Substitutions in an antibody Fv modelled against RusA

The target is the crossover junction endodeoxyribonuclease RusA from Pseudomonas sp. RIT 411: MTEILLPWPPSNNTYYRRVGAKTLISEKGRQYTRVVTQLCVVAKLARRDGRLQVVITACPPDRRQRDLDNMLKGLLDALTHGGAWIDDSQIDDLRIVRGPVTAGGTVSIQIEEISA

The starting binder is an antibody Fv: VH: EVQLQESGPGLVKPSQSLSLTCTVTGYSITSDYSWNWLRQLPGNKLEWMGYINDDGDTYYNPSLKRRISITRDTSKNQFFLQLNSVTTEDTATYYCARMGEGPFEFFDYWGQGTSVTVSS VL: DIQMTQTTSSLSASLGDRVTISCRASQDIRIRLNWYQQKPDGTVKLLIYYAVVLESGVPSRFSGSGSGTDYSLTISNLDQDDIATYFCQQVYSRTLTFGGGTKLEIK

A model of the two together, with the target as the first chain:
């Protein structure tokens, strides 16, 4: 089991921007992706090619109401670019749970290979 | 291109108030970020003093809370430091800087600093 | 308050050297640590955030490392432009605090 601690991601509305008919990664989205990528490198993640269980614990920065899924697309995209896995289609078991309020916000990602 | 610039008097007498202005160009202080004051005391001691954020909310270093006030003029895109009842221990170089939220909690743009001496 | 300690206050090295500047926090700050460069004229620039992430435009000869309470800034292939004072800063607490700085001189 591998655990990675990441900063609180930008919301999906902040992570992406619309340019005409296209949806593109914003500057804040690109910066977050760079952060995640470097944290994955430092954690020395071994890129796995098997099936994965991924548990995301989202510890919000305050008590404001937040939908858990509003950050998920950007977070998973950043982890894929960062090399946490080859492709997120490897994830057979994905859980996201709300954790305790933590100053500045944080996200814990636990990755485990699923036995055949 | 975001730029921050401090201005104000370089000399203040003890027991008076220190007032500084940070002028921001290239970004609106109401759009995002916290807008911070810092100072560098003798011996390279950097101290975060407090901020006013894009919504106008303030938060101050507890060590200064009774003496500090940070305000803004959004029409001029400026924010201000007032430090009351100064002593010679408030002699420092004062900086303004901005900090982001969430993944962007760092001071990415700083002013060039302004020297303030508190002396009789 | 979280105390940030840089035990080396000044450091001399030669062009082309590799140097490491240490920073210790009084408690676990969970990689919520930034590094800043202050040039002799007083201008300040962000180098590294989240202990390891290089800010845009910062040369790759700068790198950060560490976790928990112990963090380091490494500068490889020292250049004349690296004459500066280097500060670590925690963002784990709402009350932000800085290390005492490490002044780097080139012989």
């Amino acid at each position: 089991m591998t655990e990675i601690l990441l900063p609180w991601p930008p919301s999906n509305n902040t992570y992406y921007r619309r340019v005409g008919a296209k949806t593109l990664i914003s500057e804040k989205g690109r910066q977050y992706t760079r952060v995640v990528t470097q944290l994955c490198v430092v954690a020395k993640l071994a890129r796995r090619d098997g099936r994965l269980q991924v548990v995301i614990t989202a510890c919000p920065p305050d008590r404001r109401q937040r939908d858990l899924d509003n950050m998920l697309k950007g977070l998973l995209d950043a982890l894929t670019h960062g090399g946490a896995w080859i492709d997120d289609s490897q994830i057979d078991d994905l859980r996201i749970v709300r954790g305790p309020v933590t100053a500045g916000g944080t996200v814990s990602i636990q990755i485990e290979e699923i036995s055949a | 291109e975001v730029q921050l610039q401090e201005s104000g008097p370089g000399l203040v007498k003890p027991s008076q108030s220190l007032s500084l202005t940070c002028t921001v160009t290239g970004y609106s202080i109401t759009s995002d970020y916290s807008w911070n004051w810092l100072r560098q005391l003798p011996g390279n001691k950097l101290e975060w003093m407090g901020y006013i954020n894009d919504d106008g909310d303030t938060y101050y270093n507890p060590s200064l809370k009774r003496r500090i006030s940070i305000t803004r003029d959004t029409s001029k895109n400026q924010f201000f430091l007032q430090l009351n009842s100064v002593t010679t221990e408030d002699t420092a170089t004062y900086y303004c800087a901005r900090m982001g939220e969430g993944p962007f909690e760092f001071f990415d743009y700083w002013g060039q600093g302004t020297s303030v001496t508190v002396s009789s | 308050d979280i105390q940030m300690t840089q035990t080396t206050s000044s450091l001399s090295a030669s062009l082309g050297d590799r140097v490491t500047i240490s920073c210790r926090a009084s408690q676990d700050i969970r990689i919520r640590l930034n590094w800043y460069q202050q040039k002799p004229d007083g201008t300040v620039k962000l180098l590294i955030y989240y202990a390891v992430v290089l800010e845009s435009g910062v040369p790759s000869r700068f790198s950060g490392s560490g976790s928990g309470t112990d963090y380091s800034l490494t500068i490889s292939n020292l250049d004349q432009d690296d004459i500066a004072t280097y500060f670590c800063q925690q963002v784990y607490s709402r009350t932000l605090t800085f290390g005492g700085g490490t002044k780097l001189e080139i012989k």

Heavy- and light-chain residues carry the prefixes H: and L:, while unprefixed residues belong to the target. Numbering runs sequentially along each chain. All structures and binding outcomes here come from computation, not from measurement.

The site centres on a target helix bearing Lys28, Gln31, Tyr32, Val35, Gln38 and Val42. Beside it lie the strand residue Leu5, the loop around Pro7 and another loop around Gly104. Initially, H:Asp32 forms a salt bridge with Lys28, and CDR-H3 rests against Pro7, Pro10 and the helix. CDR-L2 and the neighbouring framework cover more of the helix, while CDR-L1 reaches Leu5 and the Gly104 loop. Each variant is built on the best design so far, the incumbent, and compared with it.

1. L:Val53Pro alters a CDR-L2 valine that packs against Val35 and Gln38. The variant is predicted to bind the target worse, and the starting design remains the incumbent. No reliable complex emerges, so the new contacts are unknown. Proline restricts the backbone and lacks an amide hydrogen, which may distort this short loop.

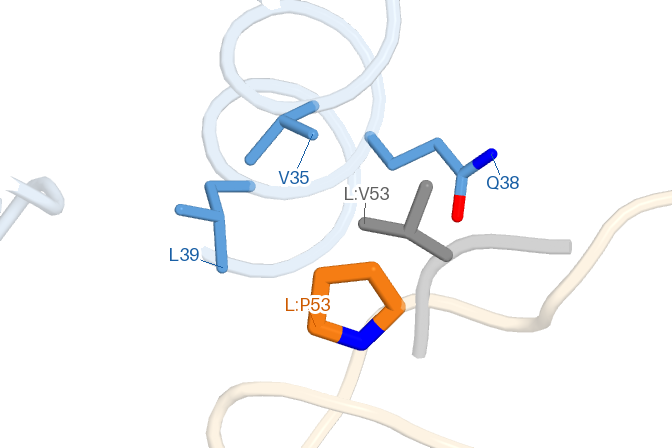
L:Val53Pro beside target Val35, Gln38 and Leu39, with the old side chain gray, the new one orange and target residues blue. Here and below, any dashes link polar atoms that lie close in one sampled model; some don't hold up in repeat predictions, and the text doesn't count them.

2. L:Arg32Lys and L:Tyr92Ile come together. The CDR-L1 arginine lies against Gly104 and hydrogen-bonds to the Gly105 backbone, while the CDR-L3 tyrosine only grazes Ala103. The predicted verdict is improved binding, and both are carried forward. L:Lys32 hydrogen-bonds to the backbone of Ala103 and Gly105 and packs against Thr106; L:Ile92 still only brushes Ala103. Lysine's compact ammonium group may suit the backbone carbonyls of this loop, although neither substitution is tested alone.

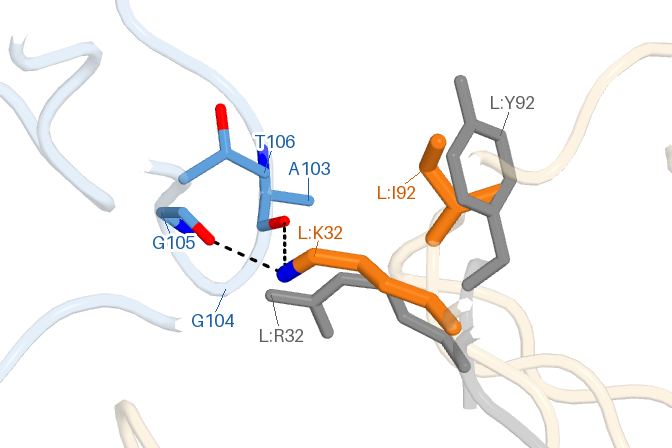
L:Arg32Lys and L:Tyr92Ile with target Ala103, Gly104, Gly105 and Thr106.

3. H:Phe107Met changes a CDR-H3 residue with no steady target contact, and L:Val53Thr changes the valine now touching Val35, Gln38 and Leu39. The pair is predicted to be harmful to binding and is dropped. The model cannot place this variant with confidence, leaving no contacts to explain the loss or to assign it to either substitution.

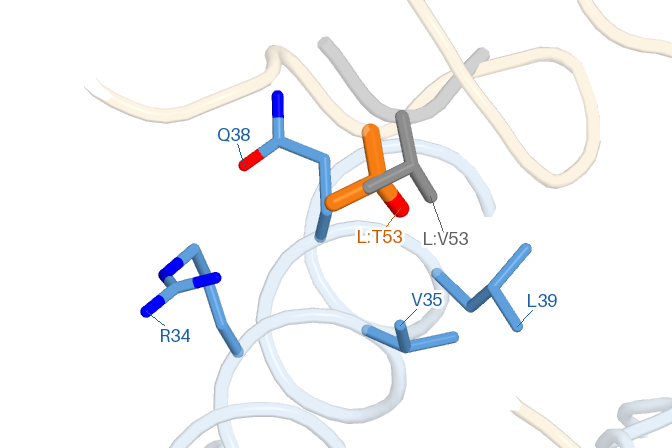
L:Val53Thr with target Arg34, Val35, Gln38 and Leu39.

4. This variant combines H:Pro103Arg, H:Phe106Glu and L:Arg30Leu. In CDR-H3, the proline packs against Pro7, Pro9, Pro10 and Tyr32, and the phenylalanine skims Gln31; in CDR-L1, the arginine rests on Leu5. The variant is predicted to engage the target more strongly than the incumbent and replaces it. The pose shifts. H:Arg103 forms a salt bridge with Glu27, lies along Lys28 and hydrogen-bonds to Gln31. H:Glu106 also hydrogen-bonds to Gln31, while L:Leu30 just reaches Thr102. Nearby, H:Phe104 trades Pro10 and Lys28 for Pro7 and Val35, and L:Tyr50 gains Val35. Pairing the helix's polar side chains plausibly helps, but the gain belongs to the three substitutions as a set.

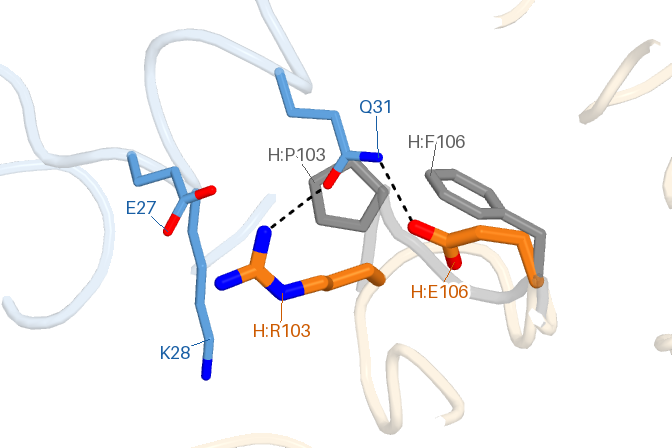
H:Pro103Arg and H:Phe106Glu with target Glu27, Lys28 and Gln31, the old binder laid onto the new pose.

5. L:Ile31Leu replaces a CDR-L1 residue that makes no consistent contact with the target. The expected result is an improvement in binding, and the substitution is kept. The leucine makes only glancing contact with Leu39, too little to explain the gain securely. Moving the side-chain branch away from the backbone may ease the fit beside this hydrophobic surface.

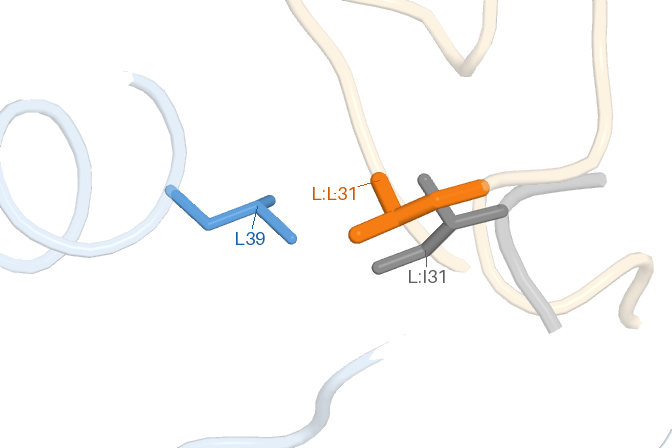
L:Ile31Leu with target Leu39.

6. H:Asp32His, H:Phe104Ser and L:Ile92Tyr are made together. The CDR-H1 aspartate pairs with Lys28, the phenylalanine packs against Pro7, Gln31 and Val35, and the isoleucine now sits against Ala103. The binder's predicted hold loosens greatly, and the incumbent stays. No dependable pose is found. Removing both a negative charge and a central aromatic ring could well be costly, though the share of each substitution is unknown.

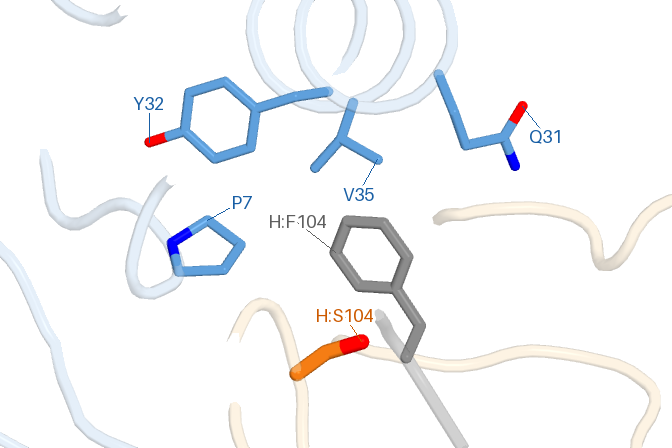
H:Phe104Ser with target Pro7, Gln31, Tyr32 and Val35.

7. L:Val53Thr returns on its own, at a valine currently contacting Val35 and Gln38. This variant is predicted to bind better and becomes the incumbent. The threonine keeps the Val35 contact, and H:Phe104 gains packing against Tyr32. Threonine preserves valine's branched shape while adding a hydroxyl that may suit a partly exposed position. The loss in variant 3 may therefore reflect H:Phe107Met, or the different sequence and pose at that stage.

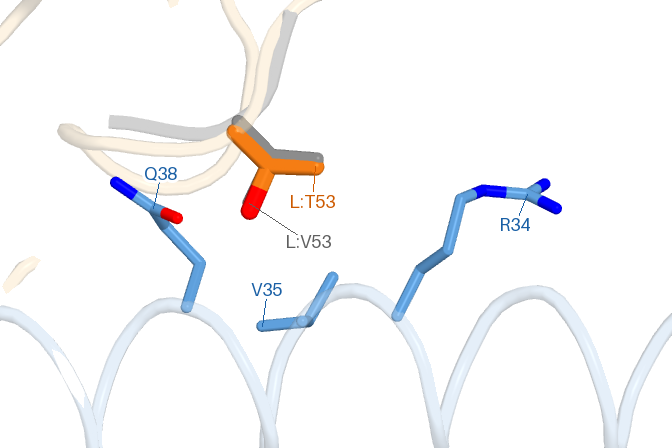
L:Val53Thr with target Arg34, Val35 and Gln38.

8. H:Arg103Val replaces the arginine that pairs with Glu27, hydrogen-bonds to Gln31 and packs against Lys28 despite their like charges. The computed verdict is much worsened binding, so the arginine stays. Valine settles against Pro10 and Tyr32 instead. Across the interface, L:Leu30 loses a contact with Leu5, and L:Lys32 loses its hydrogen bond to Gly105. A short nonpolar side chain apparently cannot replace arginine's polar interactions, which may also steady the whole pose.

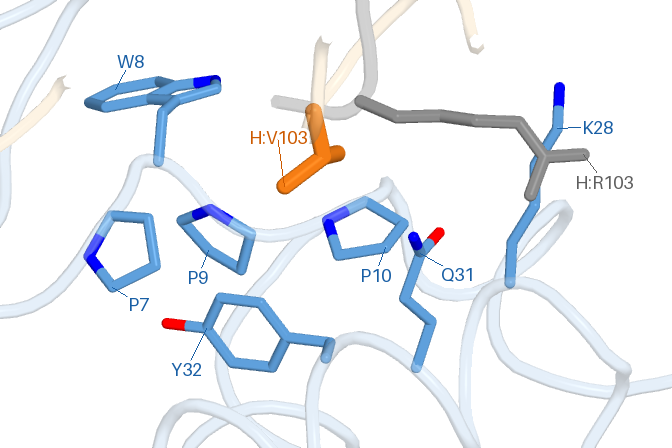
H:Arg103Val with target Pro7, Pro10, Lys28, Gln31 and Tyr32.

9. L:Tyr49Trp enlarges a framework residue that packs against Gln31 and Val35. The substitution is predicted to be very harmful to binding and is discarded. The complex is too uncertain to read contacts from. The larger indole ring may not fit against the helix, and it also lacks tyrosine's hydroxyl.

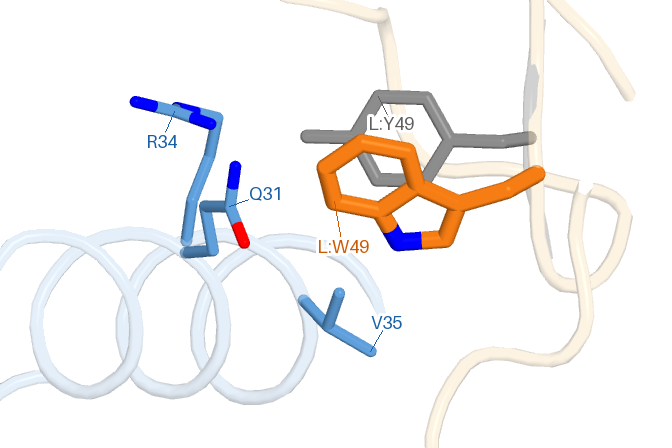
L:Tyr49Trp with target Gln31, Arg34 and Val35.

10. L:Ala51Thr changes a CDR-L2 residue with no lasting target contact. The variant is modelled as engaging the target more strongly than the incumbent does, and it takes over. The threonine has no steady contact either, so the contacts do not explain the gain. An indirect effect on the loop's shape is possible.

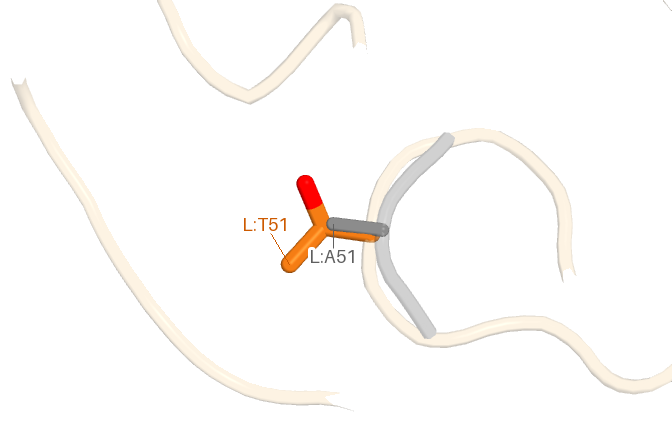
L:Ala51Thr, with no target residue close enough to be drawn.

11. H:Tyr59Ser removes an aromatic ring from CDR-H2, at a position without steady target contact. The expected result is essentially no change in binding, and the incumbent keeps its tyrosine. Serine likewise stays clear of the target, consistent with a position outside the interface.

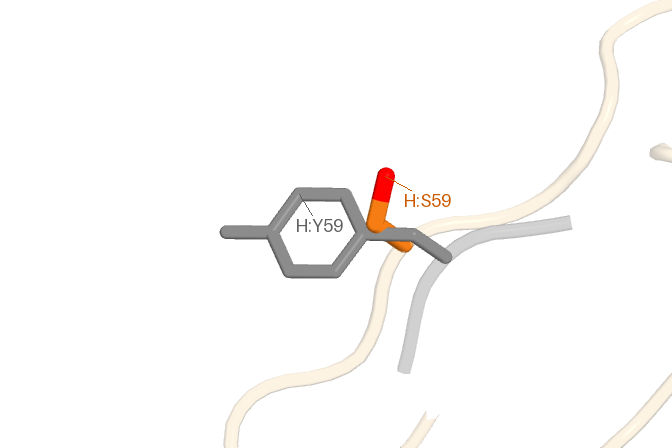
H:Tyr59Ser, with no target residue near enough to show.

12. H:Asp32Glu lengthens the acidic side chain that forms the salt bridge with Lys28. The modelled hold on the target loosens, and aspartate is retained. Glutamate makes only marginal contact with Lys28, and H:Arg103 loses both its salt bridge with Glu27 and its packing against Gln31. The charge is unchanged, so the extra methylene probably upsets the geometry of this cluster of charges.

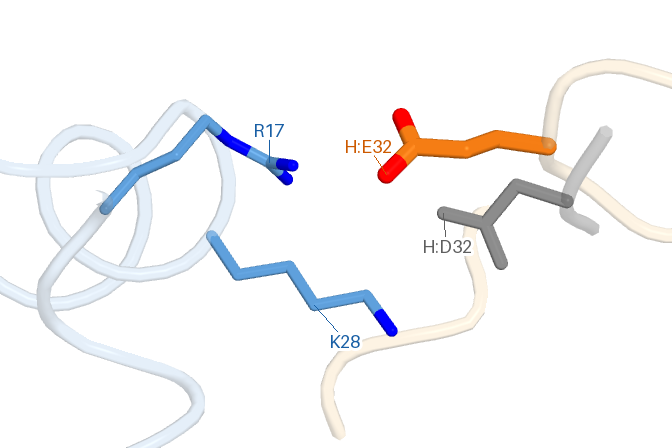
H:Asp32Glu with target Arg17 and Lys28.

13. H:Asp32Glu is now combined with H:Glu105Gln. The aspartate pairs with Lys28, while the CDR-H3 glutamate has no consistent target contact. The variant is expected to bind worse, and neither substitution is kept. Here H:Glu32 does form the Lys28 salt bridge, and H:Gln105 makes no steady contact. H:Arg103, however, leaves Glu27 and Lys28 and packs against Trp8. Both H:Glu32 variants thus lose the arginine's salt bridge, suggesting that the longer acid disturbs it even when Lys28 is paired.

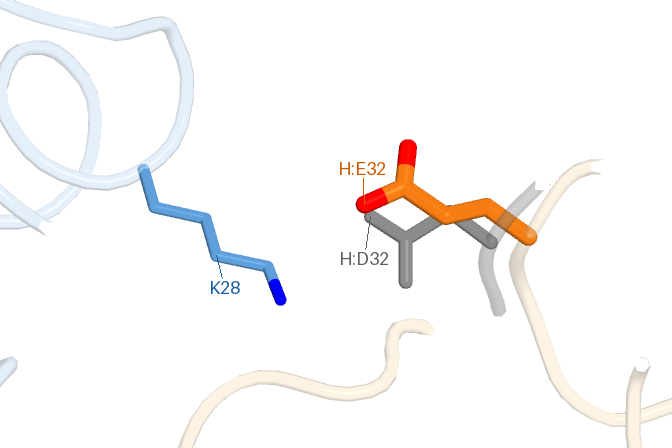
H:Asp32Glu with target Lys28.

14. H:Arg103Pro restores the starting residue in place of the arginine that contacts Glu27, Lys28 and Gln31. The predicted verdict is greatly worsened binding, and the incumbent stands. Proline packs only against Pro7, without recovering its earlier contacts with Pro9, Pro10 and Tyr32. As with valine, the likely cost is the loss of the salt bridge and hydrogen bond to the helix.

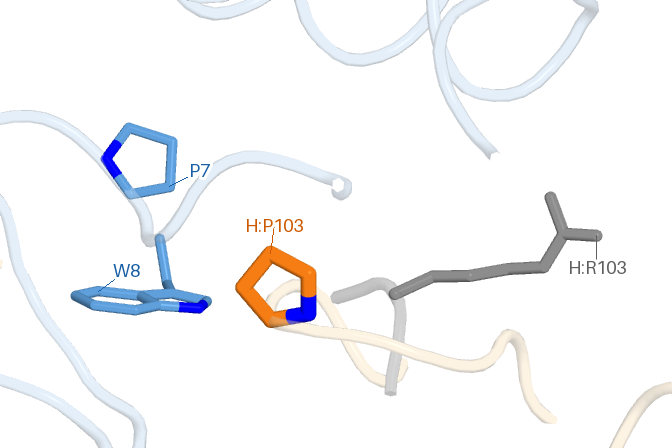
H:Arg103Pro with target Pro7 and Trp8, the old binder laid onto the new pose.

The best design overall is variant 10, which has a confidently modelled interface and is predicted to bind far better than the start. It carries H:Pro103Arg, H:Phe106Glu, L:Arg30Leu, L:Ile31Leu, L:Arg32Lys, L:Ala51Thr, L:Val53Thr and L:Tyr92Ile.

Its sequence is: VH: EVQLQESGPGLVKPSQSLSLTCTVTGYSITSDYSWNWLRQLPGNKLEWMGYINDDGDTYYNPSLKRRISITRDTSKNQFFLQLNSVTTEDTATYYCARMGEGRFEEFDYWGQGTSVTVSS VL: DIQMTQTTSSLSASLGDRVTISCRASQDILLKLNWYQQKPDGTVKLLIYYTVTLESGVPSRFSGSGSGTDYSLTISNLDQDDIATYFCQQVISRTLTFGGGTKLEIK

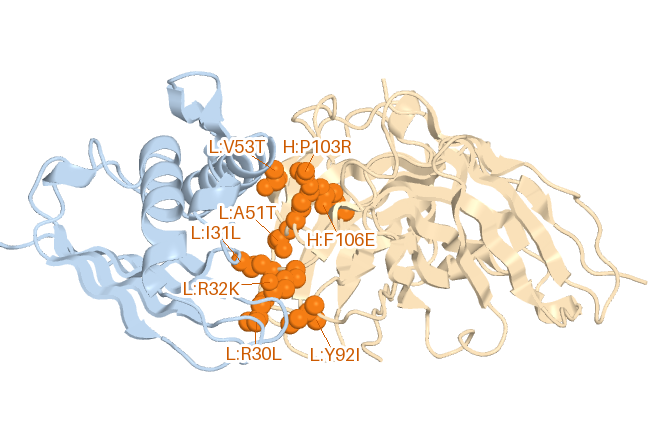
The whole final complex, with the target pale blue, the binder pale orange and side chains that differ from the start as orange spheres.

At the polar end of the target helix, the predictions favor a short acid, H:Asp32, for Lys28 and a long basic side chain, H:Arg103, for Glu27 and Gln31. These positions have the clearest support from single substitutions. H:Glu106 provides another hydrogen bond to Gln31, though it is never tested alone.

Further along, the favored design packs the aromatic rings of H:Phe104, L:Tyr49 and L:Tyr50 around Val35 and nearby Pro7, Gln31, Tyr32 and Leu39. Small branched residues continue the coverage, with L:Thr53 on Val35 and L:Val52 on Gln38, Leu39 and Val42, while L:Thr51 appears to help indirectly. At the edge, L:Leu31 now rests on Leu5, L:Ile92 meets Ala103, and L:Lys32 donates hydrogen bonds to the backbone of Gly104 and Gly105.

The predictions disfavor valine or proline at H:103, glutamate at H:32, tryptophan at L:49 and proline at L:53. Changing H:Phe104 or H:Phe107 also calls for caution, although those losses appear only in combination with other substitutions.